# Fitting a nanobody to a DUF7352 protein

A patch of greasy side chains flanked by charged ones asks two things of a binder. It has to cover the nonpolar surface, and it has to leave the polar groups nearby with either water or a new partner. This site on a DUF7352 domain-containing protein posed that problem, with phenylalanine, leucine and methionine lying close to loops rich in glutamate.

The target sequence, possibly one domain of the full protein: MARILKHKIPAASEFTLPLHEGSKLLKLDVVNEKAYIWALEDESKPQRGVKFRMVMTGEEINLEPYMMYIGTFILFNGSFVGHLFVDTSVPMPIYEGI

The starting nanobody (VHH): QVQLVESGGGSAQPGGSLRLSCAVSGSTLPIVFGGWFRQAPGKQRELVARILGITDSTNYADSVKGRFTISRDNGWNTVYLQSNSLKPEDSAVYYCNVLEGDFDEGIGYDYWGQGTQVTVSS

Computed backbone of the complex, before any changes:
Amino acid sequence: MARILKHKIPAASEFTLPLHEGSKLLKLDVVNEKAYIWALEDESKPQRGVKFRMVMTGEEINLEPYMMYIGTFILFNGSFVGHLFVDTSVPMPIYEGI
Amino acid sequence: QVQLVESGGGSAQPGGSLRLSCAVSGSTLPIVFGGWFRQAPGKQRELVARILGITDSTNYADSVKGRFTISRDNGWNTVYLQSNSLKPEDSAVYYCNVLEGDFDEGIGYDYWGQGTQVTVSS
């Protein structure tokens, strides 16, 4: 049995979210000036730490090929623009699972 | 209420150096970033350098890389721009910019200084 769960994006360039194995990232969006990511998760599966990287527009970055772009979020009328990437390498690649 | 006061502008000869300072006062939230923009007559304001509050990661315009260095003190009371190897095309009004915010509360405020003139003779 799977549900769509909401996770708040912290104020960090790198962070880890506990996602259930086989989860699918669905959407990155802003609600009331807070950034969230929604994921389809089967709560019967074990949780894994999934690593993320957030960079601002114009920041020089050295991203590994396994860092997959998820989306861009805009806060405070454009004063903060963050671009979110997820680590798709081992041990927890992201793929569809229901 | 955050207030930003720039200093250290003025005249320089080509190849010279200036150190710009931005005094930051009145902040009641964490500093998300500090930075410097510049605007020459007839041009749009452009980013020169930015330093993030979370990681001290820096971002520079291509035209200033290797010549300019942004930094800050530990308390975020001052943001500096060390401007070396100055060129006539660096002549502009330089503006300090700070974003204070609290991501958990969805709060952010963007502030700008009055500007300081940098003039590099040709």

Residues are numbered sequentially along each chain, without an antibody numbering scheme. All structures and outcomes here were predicted by a model, and none was measured. A script chose the mutations, and each variant was compared with the template, meaning the best design up to that point.

In the starting model, all three of the nanobody's binding loops (CDRs) met the target. CDR1 rested on target M56 and F80, CDR2 on target A12, M56, G58 and E59, and CDR3 on target A11, L75, F76, S79 and F80. Binder K65, in the framework, formed a salt bridge with target E60.

## The middle of CDR3

The first mutation, G106N in CDR3, sharply lowered predicted binding. The glycine had only grazed target N32, E33, K34 and F76, yet with asparagine there the nanobody could no longer be placed with confidence. Glycine takes up little room and allows backbone angles that other residues resist, so the loop may have depended on either property.

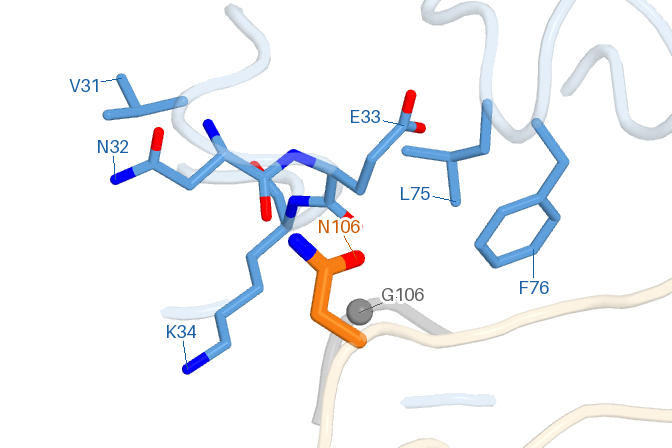
G106N laid onto the earlier design's pose, with the old residue in gray, the new one in orange, and target V31, N32, E33, K34, L75 and F76 in blue. Each close-up shows one of several predicted models, with close polar atoms joined by dashes; the text follows the consensus of the predictions, so the two can differ.

When it came to E105S, one position earlier, modelled binding got better. Glutamate and serine both made only glancing contact with target K34. Elsewhere, binder I54 gained packing on target A11, and binder F103 on target P10. A small, neutral residue may have let the loop settle more closely, or eased repulsion from target E33. This variant became the template.

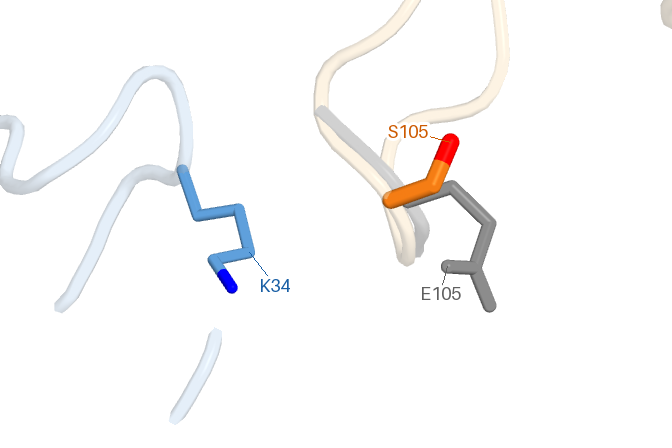
E105S beside target K34.

For this binder, pairing S57R in CDR2 with F103S in CDR3 greatly hindered predicted binding. Binder S57 had merely brushed target E59, whereas binder F103 had nestled against target P10, A11, L75, F76 and F80. The variant gave no reliable complex. Removing a ring from that nonpolar pocket was a plausible cause, but the effects of the two mutations could not be separated.

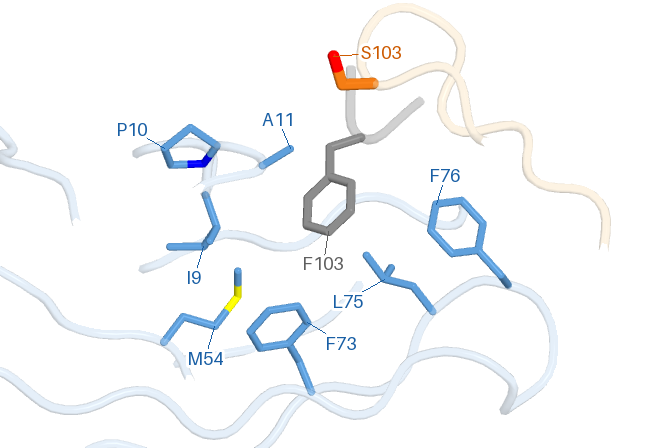
F103S laid onto the earlier design's pose, among target I9, P10, A11, M54, F73, L75 and F76.

## Around target S79

The F33Y variant's predicted affinity was roughly maintained. In CDR1, tyrosine kept phenylalanine's packing on target M56 and added a hydrogen bond to the backbone of target S79. Meanwhile, binder N59 lost its hydrogen bond to the backbone of target G58, so gain and loss may have cancelled. The template kept F33.

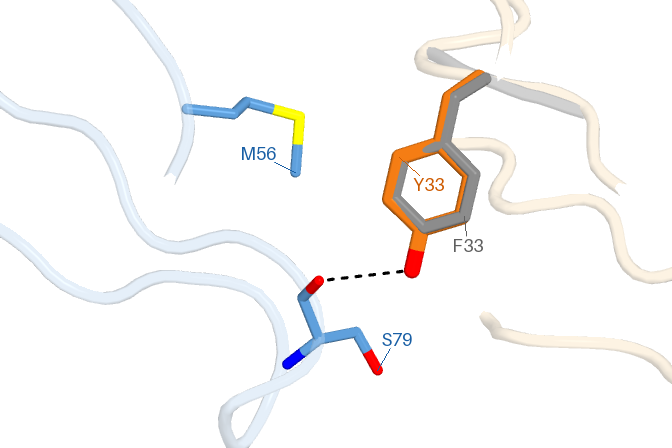
F33Y with target M56 and S79.

What D110G did to this binder was lower its expected affinity. The aspartate, late in CDR3, had leaned on target S79, and glycine made no lasting contact in its place. Lost packing or a floppier backbone could have been responsible, and D110 stayed.

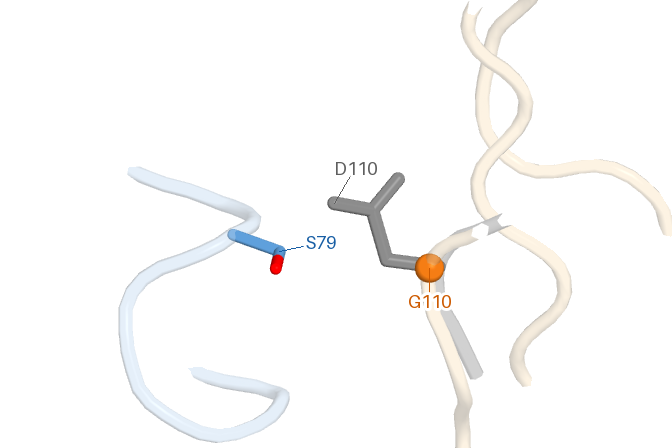
D110G next to target S79.

At the other end of CDR3, L99Y lowered computed binding steeply. Leucine had fitted against target F76 and S79, but the tyrosine variant found no convincing way to sit on the target. Its longer, rigid side chain and polar tip probably suited that space poorly.

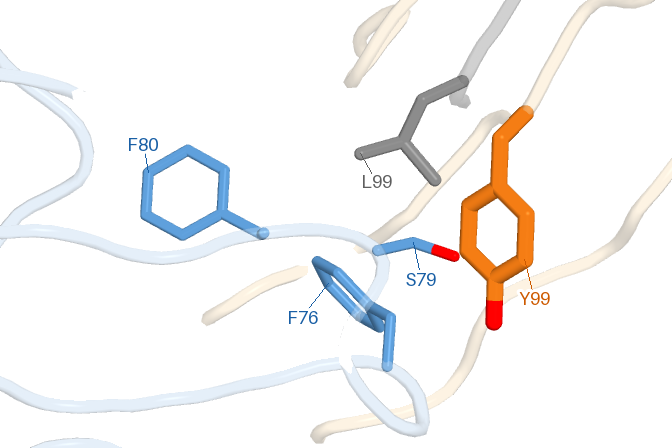
L99Y with target F76, S79 and F80.

## CDR3 and the surface around target F76

As for F103V, predicted binding got much worse. The template's ring had spanned target P10, A11, L75, F76 and F80, and with valine the model could not settle on a complex. Because this mutation came alone, it showed that position 103 mattered in itself. Valine is nonpolar too, but it was presumably too short to fill the pocket.

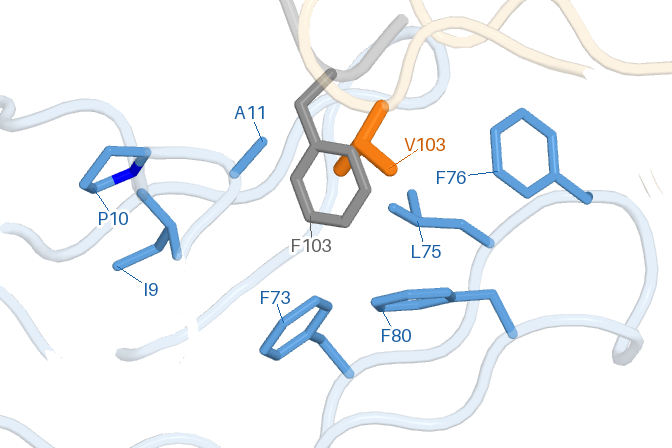
F103V among target I9, P10, A11, F73, L75, F76 and F80.

Together, T55N in CDR2 and G106R in CDR3 severely hindered modelled binding. The threonine had lightly touched target S13, and the glycine had skimmed target E33, K34 and F76. No dependable arrangement emerged for the variant. The result echoed G106N, although a contribution from T55N could not be excluded.

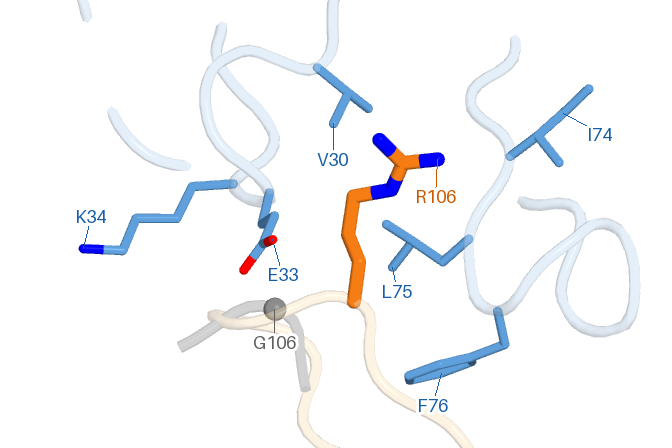
G106R near target V30, E33, K34, I74, L75 and F76.

With R50K in CDR2 and F103Y in CDR3, predicted affinity decreased greatly. Binder R50 had lain against target M56 and binder F103 in its nonpolar pocket, but the variant's position on the target was uncertain. Lysine lacks arginine's flat packing surface, and tyrosine brings a hydroxyl that is costly to bury without a partner. Either mutation, or both, might have done the damage.

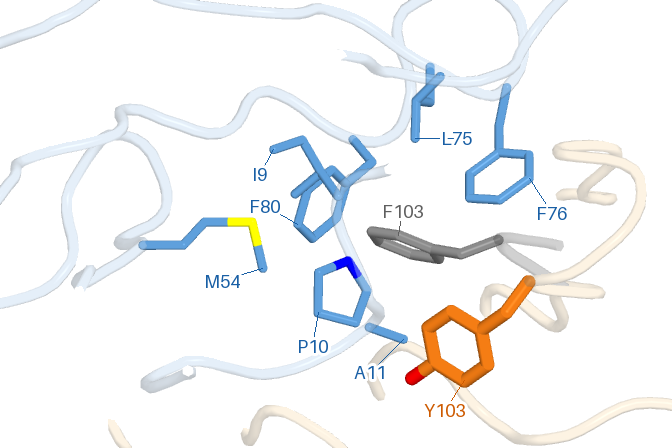
F103Y laid onto the earlier design's pose, with target I9, P10, A11, M54, L75, F76 and F80.

Here is what G106S did: it cut computed affinity by a wide margin. Glycine's faint contacts with target E33, K34 and F76 again gave way to an unreliable complex. Even a side chain as small as serine was not tolerated, which strengthened the inference that this part of CDR3 needed glycine.

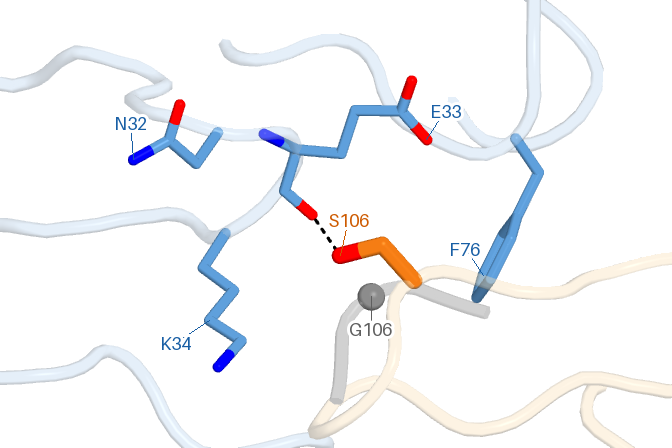
G106S beside target N32, E33, K34 and F76.

Next door, S105W strongly lowered predicted binding. Serine had hardly touched target K34, and the tryptophan variant could not be positioned with any certainty. Serine had now outperformed both glutamate and tryptophan, suggesting that a small side chain suited this spot, though the direct contacts did not show why.

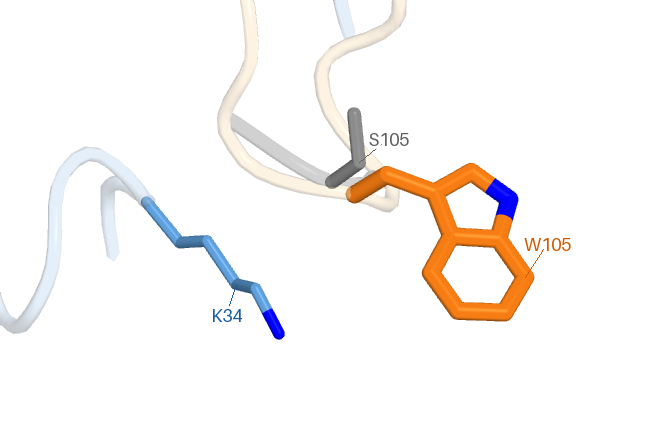
S105W with target K34.

When it came to I107W, also in CDR3, modelled binding got far worse. Isoleucine had made only marginal contact with target F76, and tryptophan left no trustworthy complex to inspect. An aromatic neighbor does not guarantee room for another ring, and this one may have crowded the loop. The template still carried E105S alone.

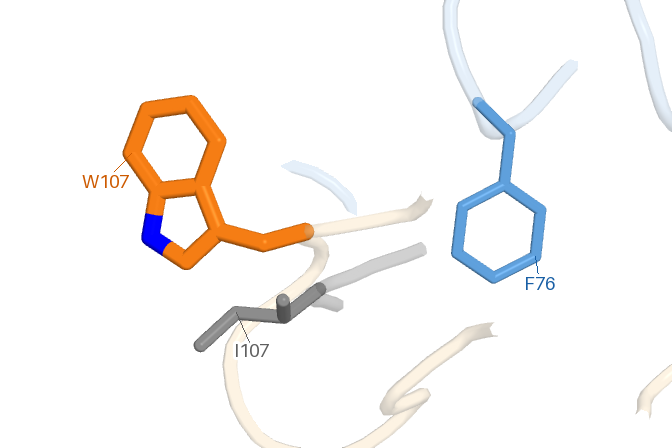
I107W next to target F76.

## The target loop from I9 to S13

For this binder, T55D in CDR2 combined with F103W in CDR3 helped predicted binding. Where threonine had scarcely reached target S13, aspartate hydrogen-bonded to both its backbone and its side chain. Tryptophan kept phenylalanine's packing on target P10, A11, L75, F76 and F80, extended it to target F73, and hydrogen-bonded to the backbone of target I9. Its indole offers a broad nonpolar face and an NH donor, which seemed to suit a greasy pocket with an available backbone carbonyl.

The wider interface shifted too. Binder V32, F33 and L47 gained packing on target F76, F80 and G58, respectively. Binder L52 left target M56, binder N59 lost its hydrogen bond to the target G58 backbone, and the salt bridge from binder K65 to target E60 disappeared. Neither mutation could be credited alone, and both entered the template.

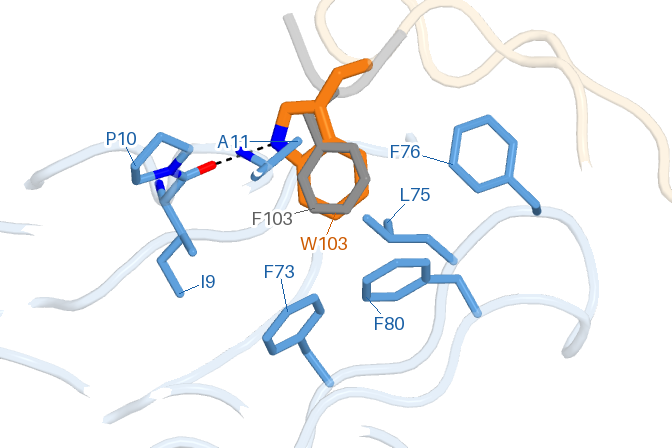
F103W among target I9, P10, A11, F73, L75, F76 and F80.

The D55N variant's expected affinity decreased. Asparagine kept the hydrogen bond to the side chain of target S13 but lost the one to its backbone. Binder L52 and S57 gained contacts with target M56 and E59, respectively, while binder F33 came away from target F80 and binder L47 from target G58 and E59. Aspartate has two acceptor oxygens to asparagine's one, which may have let it hold the target serine better. D55 stayed.

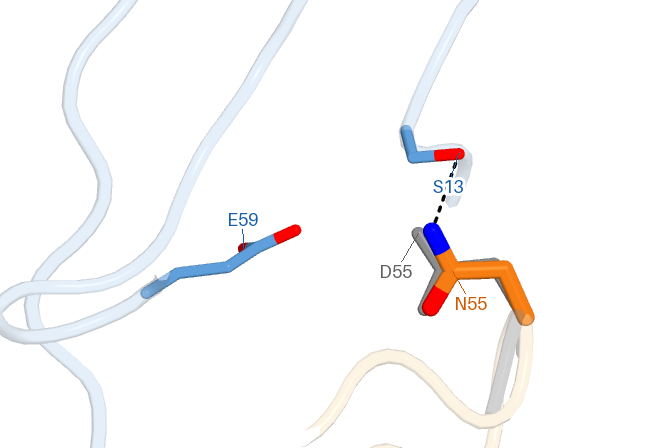
D55N with target S13 and E59, the old binder laid onto the new pose.

What I54A did in CDR2 was raise predicted affinity. Isoleucine had covered target A11 and A12, whereas alanine reached only A11, and binder L47 also lost its packing on target G58. These losses did not explain the improvement, though a smaller residue may have eased the fit against the target loop. The mutation was carried forward.

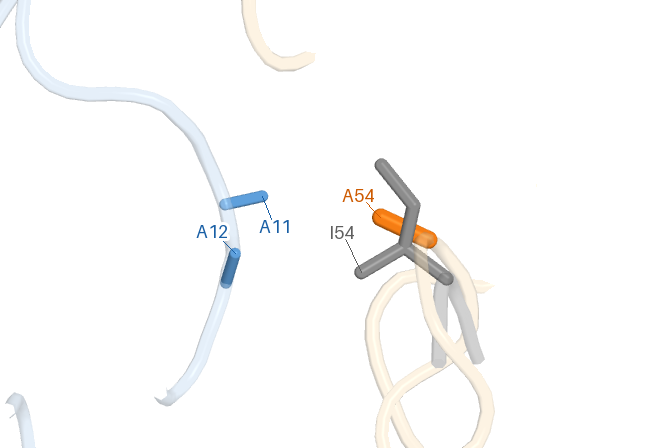
I54A beside target A11 and A12.

## CDR1 and target F80

In CDR1, V32I raised computed binding. Valine had met target F76 and F80, while isoleucine rested on F80 alone. Binder L47 regained target G58, and binder L99 lost its packing on target S79. The extra carbon may have fitted the aromatic surface more snugly, but the contacts gave no clear reason. This variant became the template.

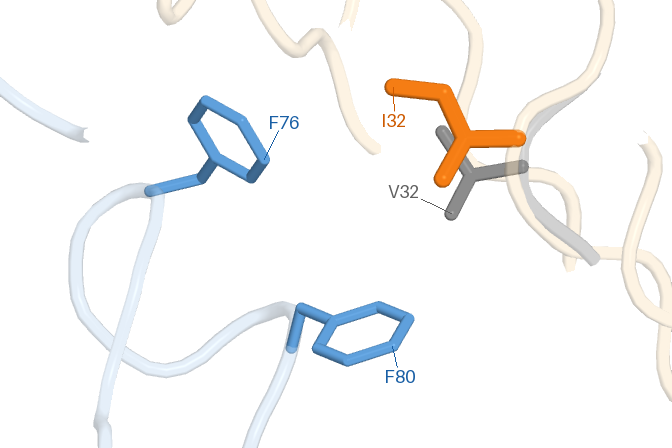
V32I with target F76 and F80.

## The whole interface

The best design overall carried V32I, I54A, T55D, F103W and E105S. It was predicted to bind far better than the starting nanobody, and its interface was modelled with confidence.

Its sequence: QVQLVESGGGSAQPGGSLRLSCAVSGSTLPIIFGGWFRQAPGKQRELVARILGADDSTNYADSVKGRFTISRDNGWNTVYLQSNSLKPEDSAVYYCNVLEGDWDSGIGYDYWGQGTQVTVSS

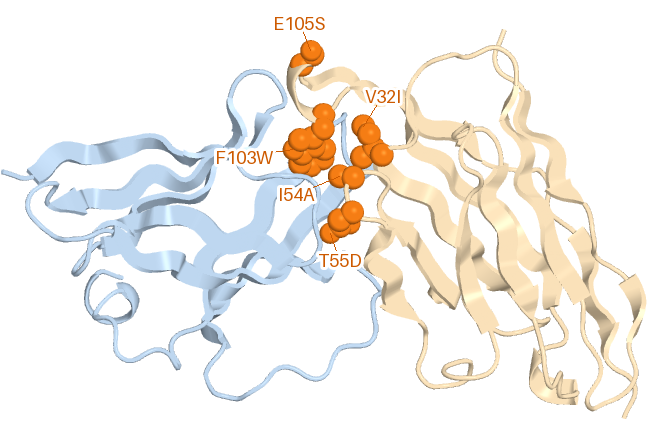
The whole final complex, with the target in pale blue, the binder in pale orange, and the side chains that differ from the start as orange spheres.

## What this target wants from a binder

The predictions favored a nonpolar center built around binder position 103. Tryptophan there reached target P10, A11, F73, L75, F76 and F80 and hydrogen-bonded to the target I9 backbone, although its benefit was seen only together with T55D. Nearby, the models preferred aliphatic binder residues against the target's rings, with leucine at 99 and isoleucine at 32. Either phenylalanine or tyrosine at binder position 33 could cover target M56.

Around that center, the predictions favored aspartate at binder position 55 to hydrogen-bond with target S13, and aspartate over glycine at 110 to meet target S79. Small residues did best at three other binder positions: alanine at 54, serine at 105 and glycine at 106.

The changes to avoid in the binder, by these predictions, were shrinking the side chain at 103, replacing G106, and putting tyrosine at 99 or tryptophan at 105 or 107. A large ring was favored in the target's nonpolar pocket, while light contact elsewhere along CDR3 did not mean that a bigger residue would be tolerated.